# Antibody binders for a helix-turn-helix protein: what each change does

We begin with two sequences. The target is a helix-turn-helix protein from Desulfacinum hydrothermale, possibly one domain of it: MNRKRIEIKKWLLETGITQVSVAKATGASPAMVSRVISGERGRRRKGLSAAVIDYLERRGCPISSEESTA
The starting binder is an antibody Fv, a VH and a VL domain: VH: QVQLVETGGGLVQPGGSLRLSCEASEITISKYEMTWVRQAPGKGLEWVSLIAINGKTDLSDSLKGRFTVSRDNSKNTMNLEMNSLRAGDTAVYYCARADHGDTLGMDVWGQGTTVTVSS VL: AIQLTQSPSSLSASVGDRVTITCQATHDSYSIINWYQQKPGKAPKLLIYDASHLQTGVPSRFSGSGFGTTFTFTISSLQPEDIATYFCHQYSYLSSIFGPGTKVEIK

The predicted pose of the binder on its target:
Amino acid sequence: MNRKRIEIKKWLLETGITQVSVAKATGASPAMVSRVISGERGRRRKGLSAAVIDYLERRGCPISSEESTA
Amino acid sequence: QVQLVETGGGLVQPGGSLRLSCEASEITISKYEMTWVRQAPGKGLEWVSLIAINGKTDLSDSLKGRFTVSRDNSKNTMNLEMNSLRAGDTAVYYCARADHGDTLGMDVWGQGTTVTVSS
Amino acid sequence: AIQLTQSPSSLSASVGDRVTITCQATHDSYSIINWYQQKPGKAPKLLIYDASHLQTGVPSRFSGSGFGTTFTFTISSLQPEDIATYFCHQYSYLSSIFGPGTKVEIK
């Protein structure tokens, strides 16, 4: 598990936000939410995977704030 | 303890402008999604706008271009700028916070401020 | 989606009666549905969040259930202080949508 995924999972634990609640808020499936969090989805900024990323960013999740973009 | 107080309501003519403010106490509003909800006399609740924790904003489609929502973290306030007001904007305007965990309900509401648009 | 469907629009019941209100969500899976009570001249008050969870300090005679597109709010034994309008609310991260409300009165 890479550094970014550890930070995201830590943030979820600290806030108490569950992947099920993310699915509910965005209309995505729990499987899609899990894939976005793990980094398997989100490369293409379209559809429900993009909605999951946008929702998490709006909630203050560090899902897009990473050093690799530098 | 936790309290939201709206101010800035009043009587205004059609085409006029108003600025509403929501001041929070006992909480830091930048840690929550903050929402404006309005209620026309005798009618139901209508979502107006929100500010997300990361500062992104959204407004109801019918209000885009006329209303703007903002947050001033140094004053712990959320503001609603209302322009080109119409009779249909007459309502009690509430601010509310959404809980930041899984509860996702608006668990704190202000008492509301009344906007009346009348010629 | 413009507005949730909520039924009935009004009802009248006796003290002690079981009252049931339904809300229809705007899409066919995974919805966050909350329920609010609003008494005349007052701000709304959150009663139930995420379909079935009772907000702190809310009497246990209030409950909620549902999944998919149909959600139910119940008052197990109506009390005089429960005279109010009840709203369902569908949370979406891009917006919030309210039902039209159900006015509850005592016979």

Helix-turn-helix folds are best known for binding DNA. No laboratory measurement supports anything here: the structures and the binding outcomes are all computed. Binder residues carry the prefix H: or L: for heavy or light chain and are counted sequentially along each chain; residues without a prefix belong to the target.

The site has two sides. On one, the heavy chain meets the helix that ends at Arg58 and Arg59. In CDR-H2, H:Ala52 packs against Arg58, H:Asp58 forms a salt bridge with it, H:Lys56 pairs with Asp54, and H:Asn54 hydrogen-bonds to the backbone of Glu57. In CDR-H3, H:Asp102 reaches Ile17, Thr18 and Ser21. On the other side, the light chain covers Lys24 and Ala25: L:Tyr30 and L:Ile32 pack there, and L:Asp50 forms a salt bridge with Lys24. L:Tyr93 sits between the two, touching Thr26, Ala51, Asp54, Tyr55 and Arg58, while its backbone bonds to that of Ala25.

Each design below changes the reference, meaning the best design so far.

1. The first design carries H:p.Asp102Phe, in CDR-H3. The variant is predicted to engage the target as strongly as the reference does. The old aspartate packs on Ile17, Thr18 and Ser21 and hydrogen-bonds to Thr18 and Ser21. The phenylalanine gives all of that up and only grazes Thr15 and Gly16. A nonpolar ring cannot replace those hydrogen bonds, so the level result suggests that they contribute little overall. The reference stays as it is.

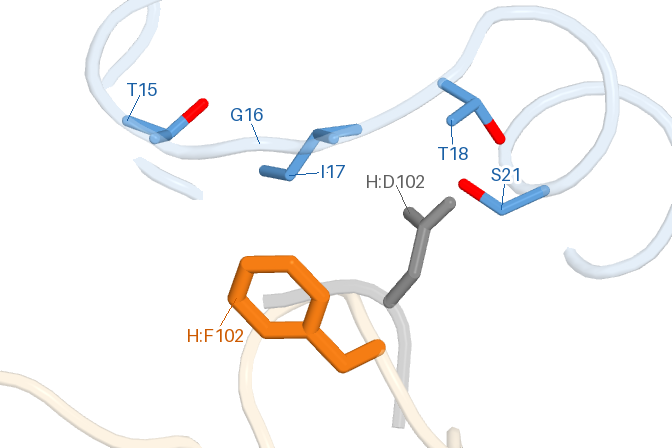
Close-up of H:p.Asp102Phe with Thr15, Gly16, Ile17, Thr18 and Ser21; the old side chain is gray, the new one orange and the target's residues blue. Throughout, dashed lines are the polar contacts of just the one model drawn; only those that persist from model to model count as bonds in the text.

2. Next comes L:p.Tyr93Asp, in CDR-L3. Under this change, predicted affinity for the target goes down, and by a wide margin. The tyrosine is the broad central contact, lying against Thr26, Ala51, Asp54, Tyr55 and Arg58. With aspartate, the model finds no dependable placement, so there are no new contacts to read. A likely reason is that a small, charged side chain cannot fill the space of a large aromatic one, and it also brings a negative charge near Asp54. The change is dropped.

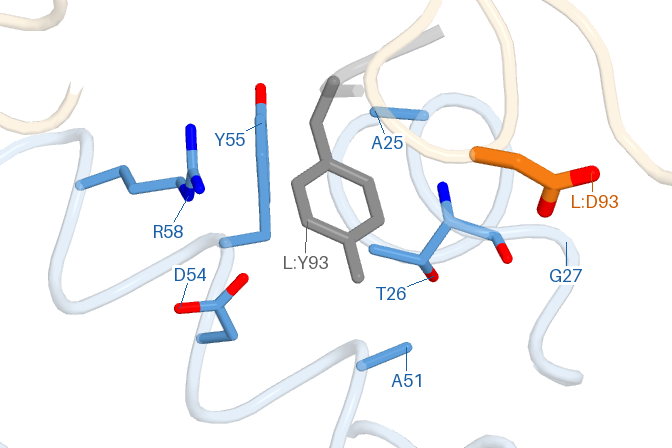
Close-up of L:p.Tyr93Asp, laid onto the earlier design's pose, with Ala25, Thr26, Gly27, Ala51, Asp54, Tyr55 and Arg58.

3. This design tests L:p.Tyr30Trp, in CDR-L1. The effect on predicted binding, judged against the reference, is neutral. The tyrosine packs on Lys24 and Pro30; the tryptophan keeps Lys24 and loses Pro30. Both are large aromatic residues, which probably explains why the exchange matters so little, and the Pro30 contact does not appear to be essential. The reference keeps its tyrosine.

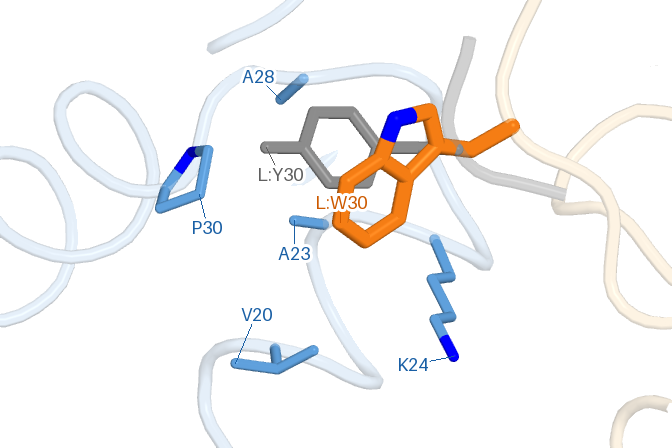
Close-up of L:p.Tyr30Trp with Val20, Ala23, Lys24, Ala28 and Pro30.

4. We return to CDR-L3 with L:p.Tyr93Phe. This variant is predicted to engage the target less strongly than the reference does. Phenylalanine keeps the ring and removes only the hydroxyl, yet the model again gives no reliable placement, so the lost contacts cannot be traced one by one. The inference is that an aromatic ring alone is not enough here and that the polar hydroxyl helps. The drop is plain, though smaller than with aspartate at the same position. The tyrosine remains.

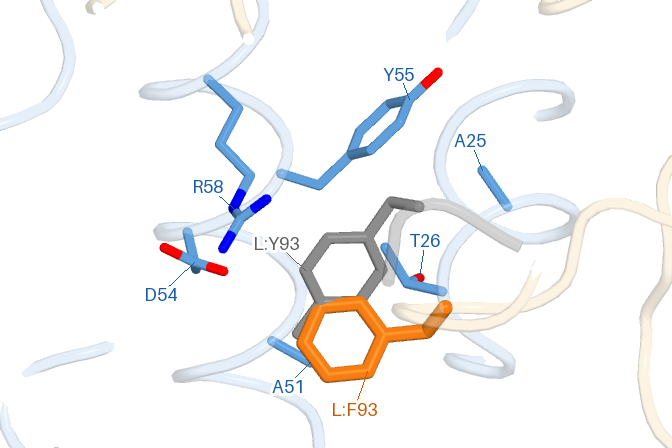
Close-up of L:p.Tyr93Phe with Ala25, Thr26, Ala51, Asp54, Tyr55 and Arg58.

5. Here the change is H:p.Asp102Trp, back in CDR-H3. Under it, predicted affinity for the target holds steady. The aspartate's packing and hydrogen bonds around Thr18 and Ser21 give way to light touches on Gly16, Ile17 and Ser21. As with phenylalanine, a bulky aromatic residue loses the polar contacts at no predicted cost, which suggests that this edge of the site is tolerant. The aspartate stays, since nothing is gained.

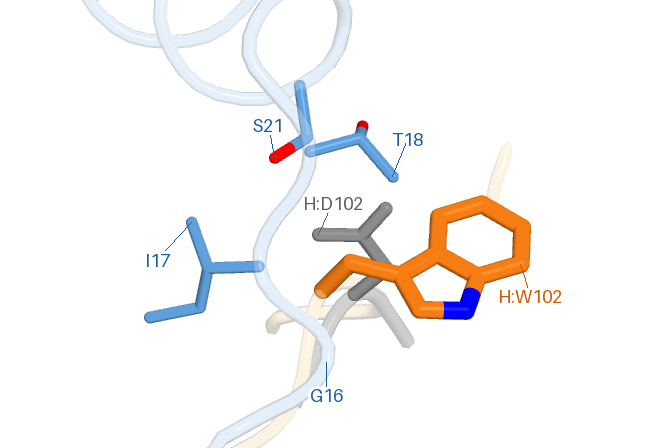
Close-up of H:p.Asp102Trp with Gly16, Ile17, Thr18 and Ser21.

6. The next design carries H:p.His100Asp, also in CDR-H3. Its effect on predicted binding, judged against the reference, is a reduction. The histidine makes only slight contact with Arg59, and the aspartate variant has no trustworthy placement. An acid near an arginine would ordinarily be expected to help, so simple charge pairing does not account for this result, and neither do the contacts. The histidine is kept.

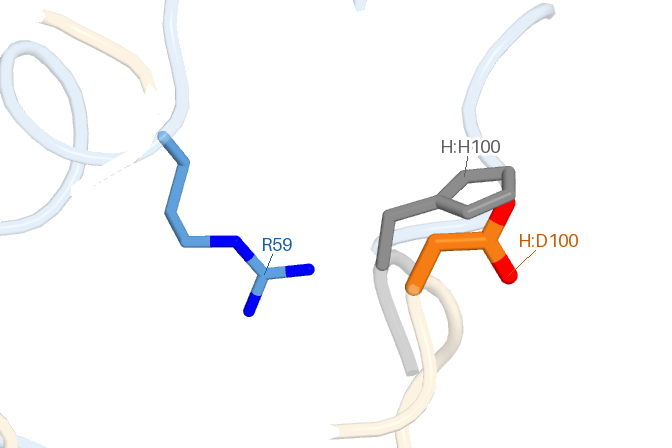
Close-up of H:p.His100Asp with Arg59.

7. Now L:p.Ser31Ala, in CDR-L1. This variant is predicted to engage the target more strongly than the reference does. Serine and alanine are both small, and each lies loosely near Lys24. The one listed difference is a loss: the neighboring L:Tyr30 no longer packs on Pro30. The contacts therefore do not explain the gain. The change is carried forward, and the reference now has L:Ala31.

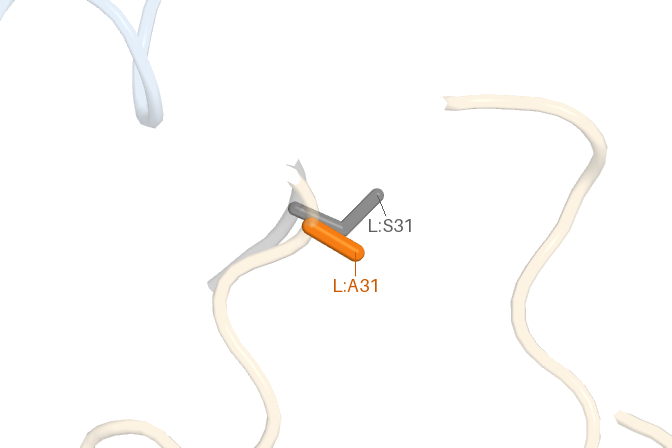
Close-up of L:p.Ser31Ala, with no target residue close enough to be drawn.

8. On that new reference we try L:p.Tyr91Leu, in CDR-L3. Under this change, predicted affinity for the target goes down, again by a wide margin. The tyrosine has only light contact with Ala25 and Tyr55, and the leucine variant cannot be placed with any confidence. Leucine is smaller and has neither the ring nor the hydroxyl, so the tyrosine may matter more than its few contacts imply, perhaps by supporting the loop around it. The reference is unchanged.

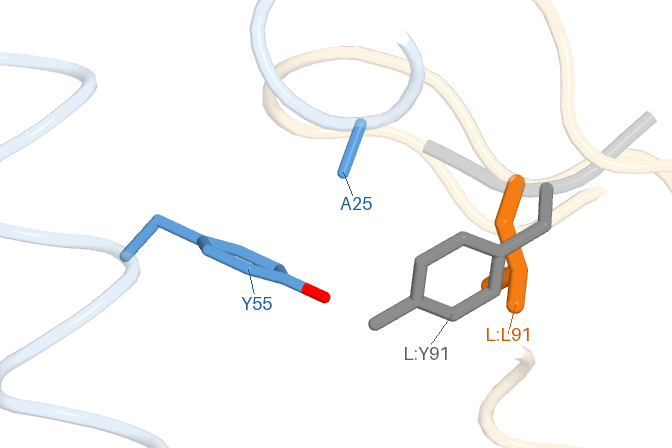
Close-up of L:p.Tyr91Leu with Ala25 and Tyr55.

9. This design makes a small exchange in CDR-L1, L:p.Ile32Leu. The effect on predicted binding, judged against the reference, is a reduction. The isoleucine packs on Lys24 and Ala25, while the leucine holds only Lys24. The two residues are equally greasy and equal in size but differ in shape, so the likely cost is the lost Ala25 contact, with nothing gained to offset it. The isoleucine stays.

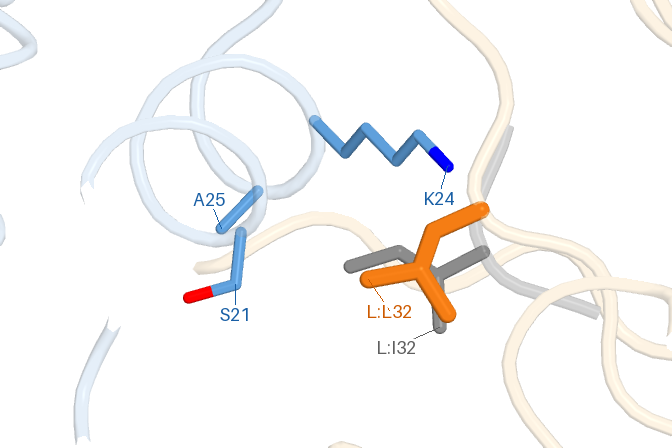
Close-up of L:p.Ile32Leu with Ser21, Lys24 and Ala25.

10. Two changes come together in CDR-H2: H:p.Ala52Leu and H:p.Asp58Tyr. The double variant is predicted to engage the target far less strongly than the reference does. Both old residues meet Arg58, the alanine by packing and the aspartate through a salt bridge. Neither new residue has a dependable placement. Losing the negative charge that pairs with Arg58 is a plausible cause, but the added bulk of leucine is another, and this design cannot separate them. Both changes are dropped.

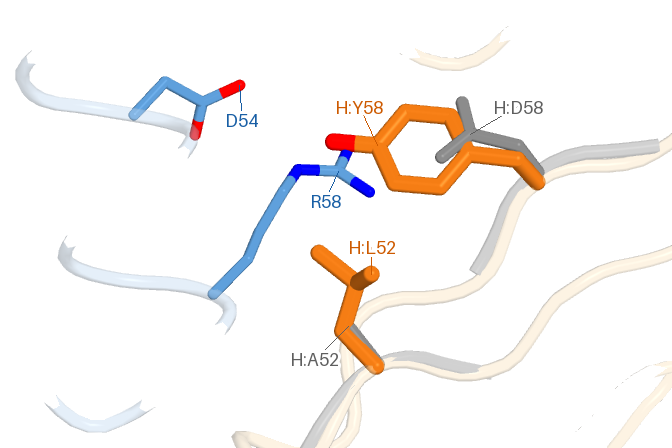
Close-up of H:p.Asp58Tyr and H:p.Ala52Leu, laid onto the earlier design's pose, with Asp54 and Arg58.

11. Another pair follows: H:p.Asn54Asp in CDR-H2 and L:p.Ser92Thr in CDR-L3. Under these changes, predicted affinity for the target goes down. H:Asp54 still packs on Glu57 and Arg58 but loses the side-chain hydrogen bond to the backbone of Glu57. L:Thr92, like the serine, only brushes Ala25. Elsewhere H:Lys56 gains a salt bridge with Glu57, and L:Tyr93 loses its backbone bond to Ala25. Placing an acid beside Glu57 may be unfavorable, though the blame cannot be divided between the two changes. The reference stands.

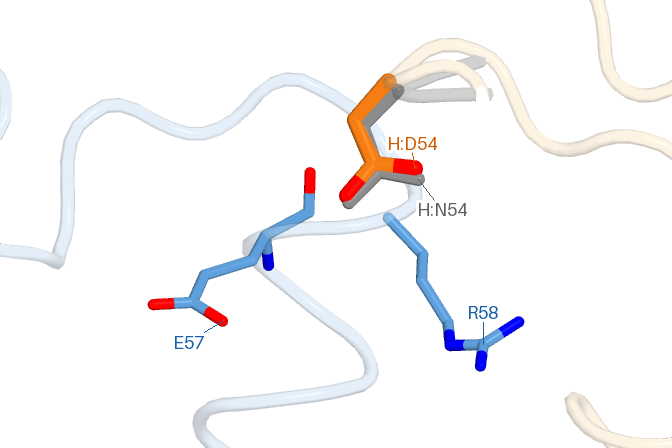
Close-up of H:p.Asn54Asp with Glu57 and Arg58.

12. This design joins H:p.Asp99Gly in CDR-H3 with L:p.Tyr30Ser in CDR-L1. The combined effect on predicted binding, judged against the reference, is an improvement. H:Asp99 makes a slight contact with Arg59, and the glycine makes no steady contact at all. L:Ser30 still packs on Lys24, as the tyrosine does. Nothing in these contacts explains the gain, and neither change can claim it alone. Both are carried forward.

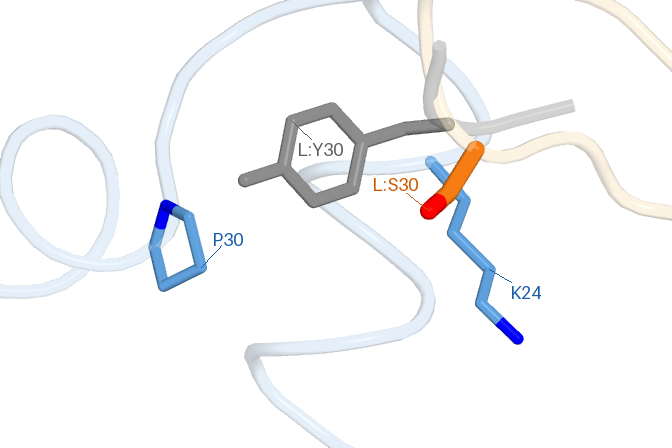
Close-up of L:p.Tyr30Ser with Lys24 and Pro30.

13. We revisit CDR-L1 with L:p.Ile32Trp. This variant is predicted to engage the target as strongly as the new reference does. The isoleucine packs on Lys24 and Ala25; the tryptophan keeps Lys24, loses Ala25 and picks up Ser21, while H:Asp102 gives up its own packing on Ser21. The larger ring probably makes up for the Ala25 contact by reaching a new neighbor, which leucine does not do. The isoleucine is retained.

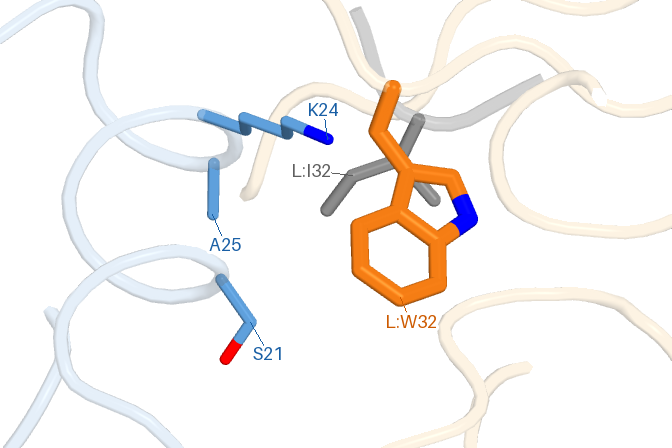
Close-up of L:p.Ile32Trp with Ser21, Lys24 and Ala25.

14. Here H:p.Lys56Arg in CDR-H2 is paired with L:p.Tyr91Leu in CDR-L3. Under the two changes, predicted affinity for the target goes down sharply. H:Arg56 keeps the salt bridge with Asp54 but no longer packs on Arg58, and H:Glu33 gains a salt bridge with Arg58. L:Tyr91 packs on Ala25 in the reference, and the leucine holds no steady contact. Since L:p.Tyr91Leu alone already brings a large predicted loss, it may well account for this one, leaving the effect of the arginine unresolved. Neither change is kept.

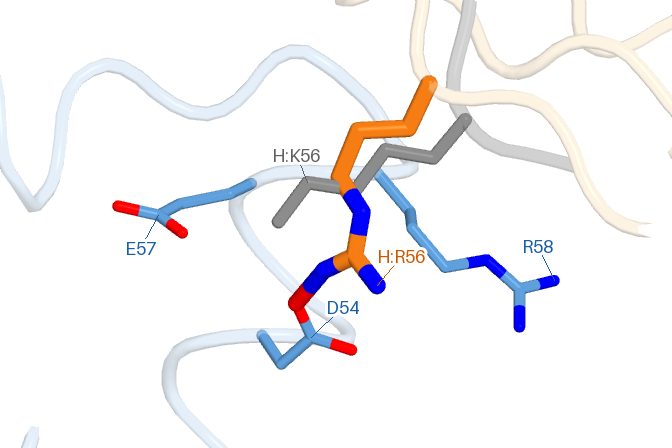
Close-up of H:p.Lys56Arg with Asp54, Glu57 and Arg58.

15. Now L:p.Leu94Arg, in CDR-L3. The effect on predicted binding, judged against the reference, is an improvement. The leucine packs on Arg58, and the arginine does too, although this brings two positive charges close together. Like charges should repel, so the listed contacts do not explain the gain. The change is carried forward.

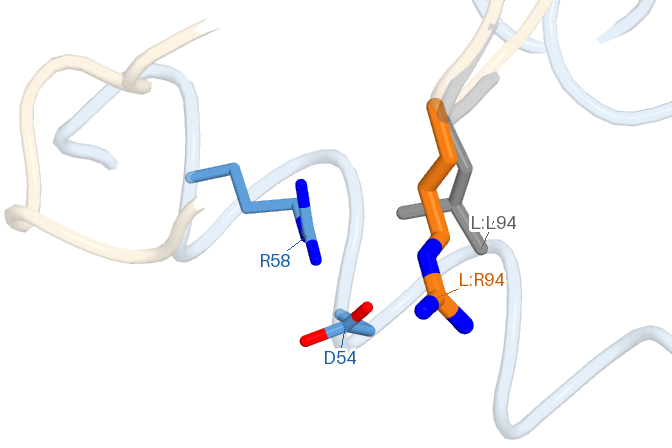
Close-up of L:p.Leu94Arg with Asp54 and Arg58.

The best design overall is therefore the one carrying L:p.Ser31Ala, H:p.Asp99Gly, L:p.Tyr30Ser and L:p.Leu94Arg, and it is predicted to bind far better than the start: VH: QVQLVETGGGLVQPGGSLRLSCEASEITISKYEMTWVRQAPGKGLEWVSLIAINGKTDLSDSLKGRFTVSRDNSKNTMNLEMNSLRAGDTAVYYCARAGHGDTLGMDVWGQGTTVTVSS VL: AIQLTQSPSSLSASVGDRVTITCQATHDSSAIINWYQQKPGKAPKLLIYDASHLQTGVPSRFSGSGFGTTFTFTISSLQPEDIATYFCHQYSYRSSIFGPGTKVEIK

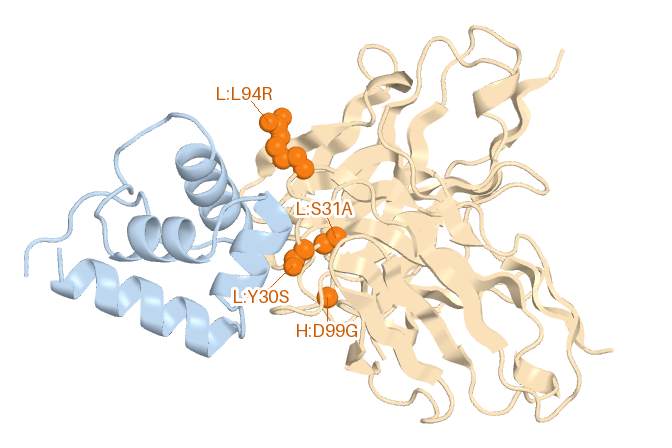
The whole final complex, with the target pale blue, the binder pale orange and the side chains that differ from the start shown as orange spheres.

So what does this target want from a binder? The predictions favor a tyrosine at L:93, where both the ring and the hydroxyl seem to count; aspartate and phenylalanine both lose there. In the final model this tyrosine also hydrogen-bonds to Asp54. They favor a tyrosine at L:91 as well, and leucine is best avoided. At L:32, a greasy side chain that packs on Lys24 suits the site: isoleucine and tryptophan come out level, while leucine falls behind.

On the heavy chain, the predictions favor keeping the CDR-H2 set that grips the Asp54 to Arg59 stretch: small H:Ala52, polar H:Asn54, basic H:Lys56 and acidic H:Asp58. The evidence here is softer, because every change in that loop was tested alongside another. L:Asp50, paired with Lys24, looks sensible but is untested.

Other positions leave more room. H:102 accepts aspartate, phenylalanine or tryptophan without a predicted difference. L:30 tolerates tryptophan, and serine there belongs to a winning pair. Alanine at L:31 and arginine at L:94 are favored, for reasons the contacts do not show.

The last lesson is about charge. Lys24, Arg58 and Arg59 invite acids, and the existing salt bridges fit that idea. Yet the new acid at H:100 is predicted to hurt, as is the one at H:54 in its pair, while an added arginine beside Arg58 is predicted to help. Counting charges is not enough at this site; each position has to be judged in its own surroundings.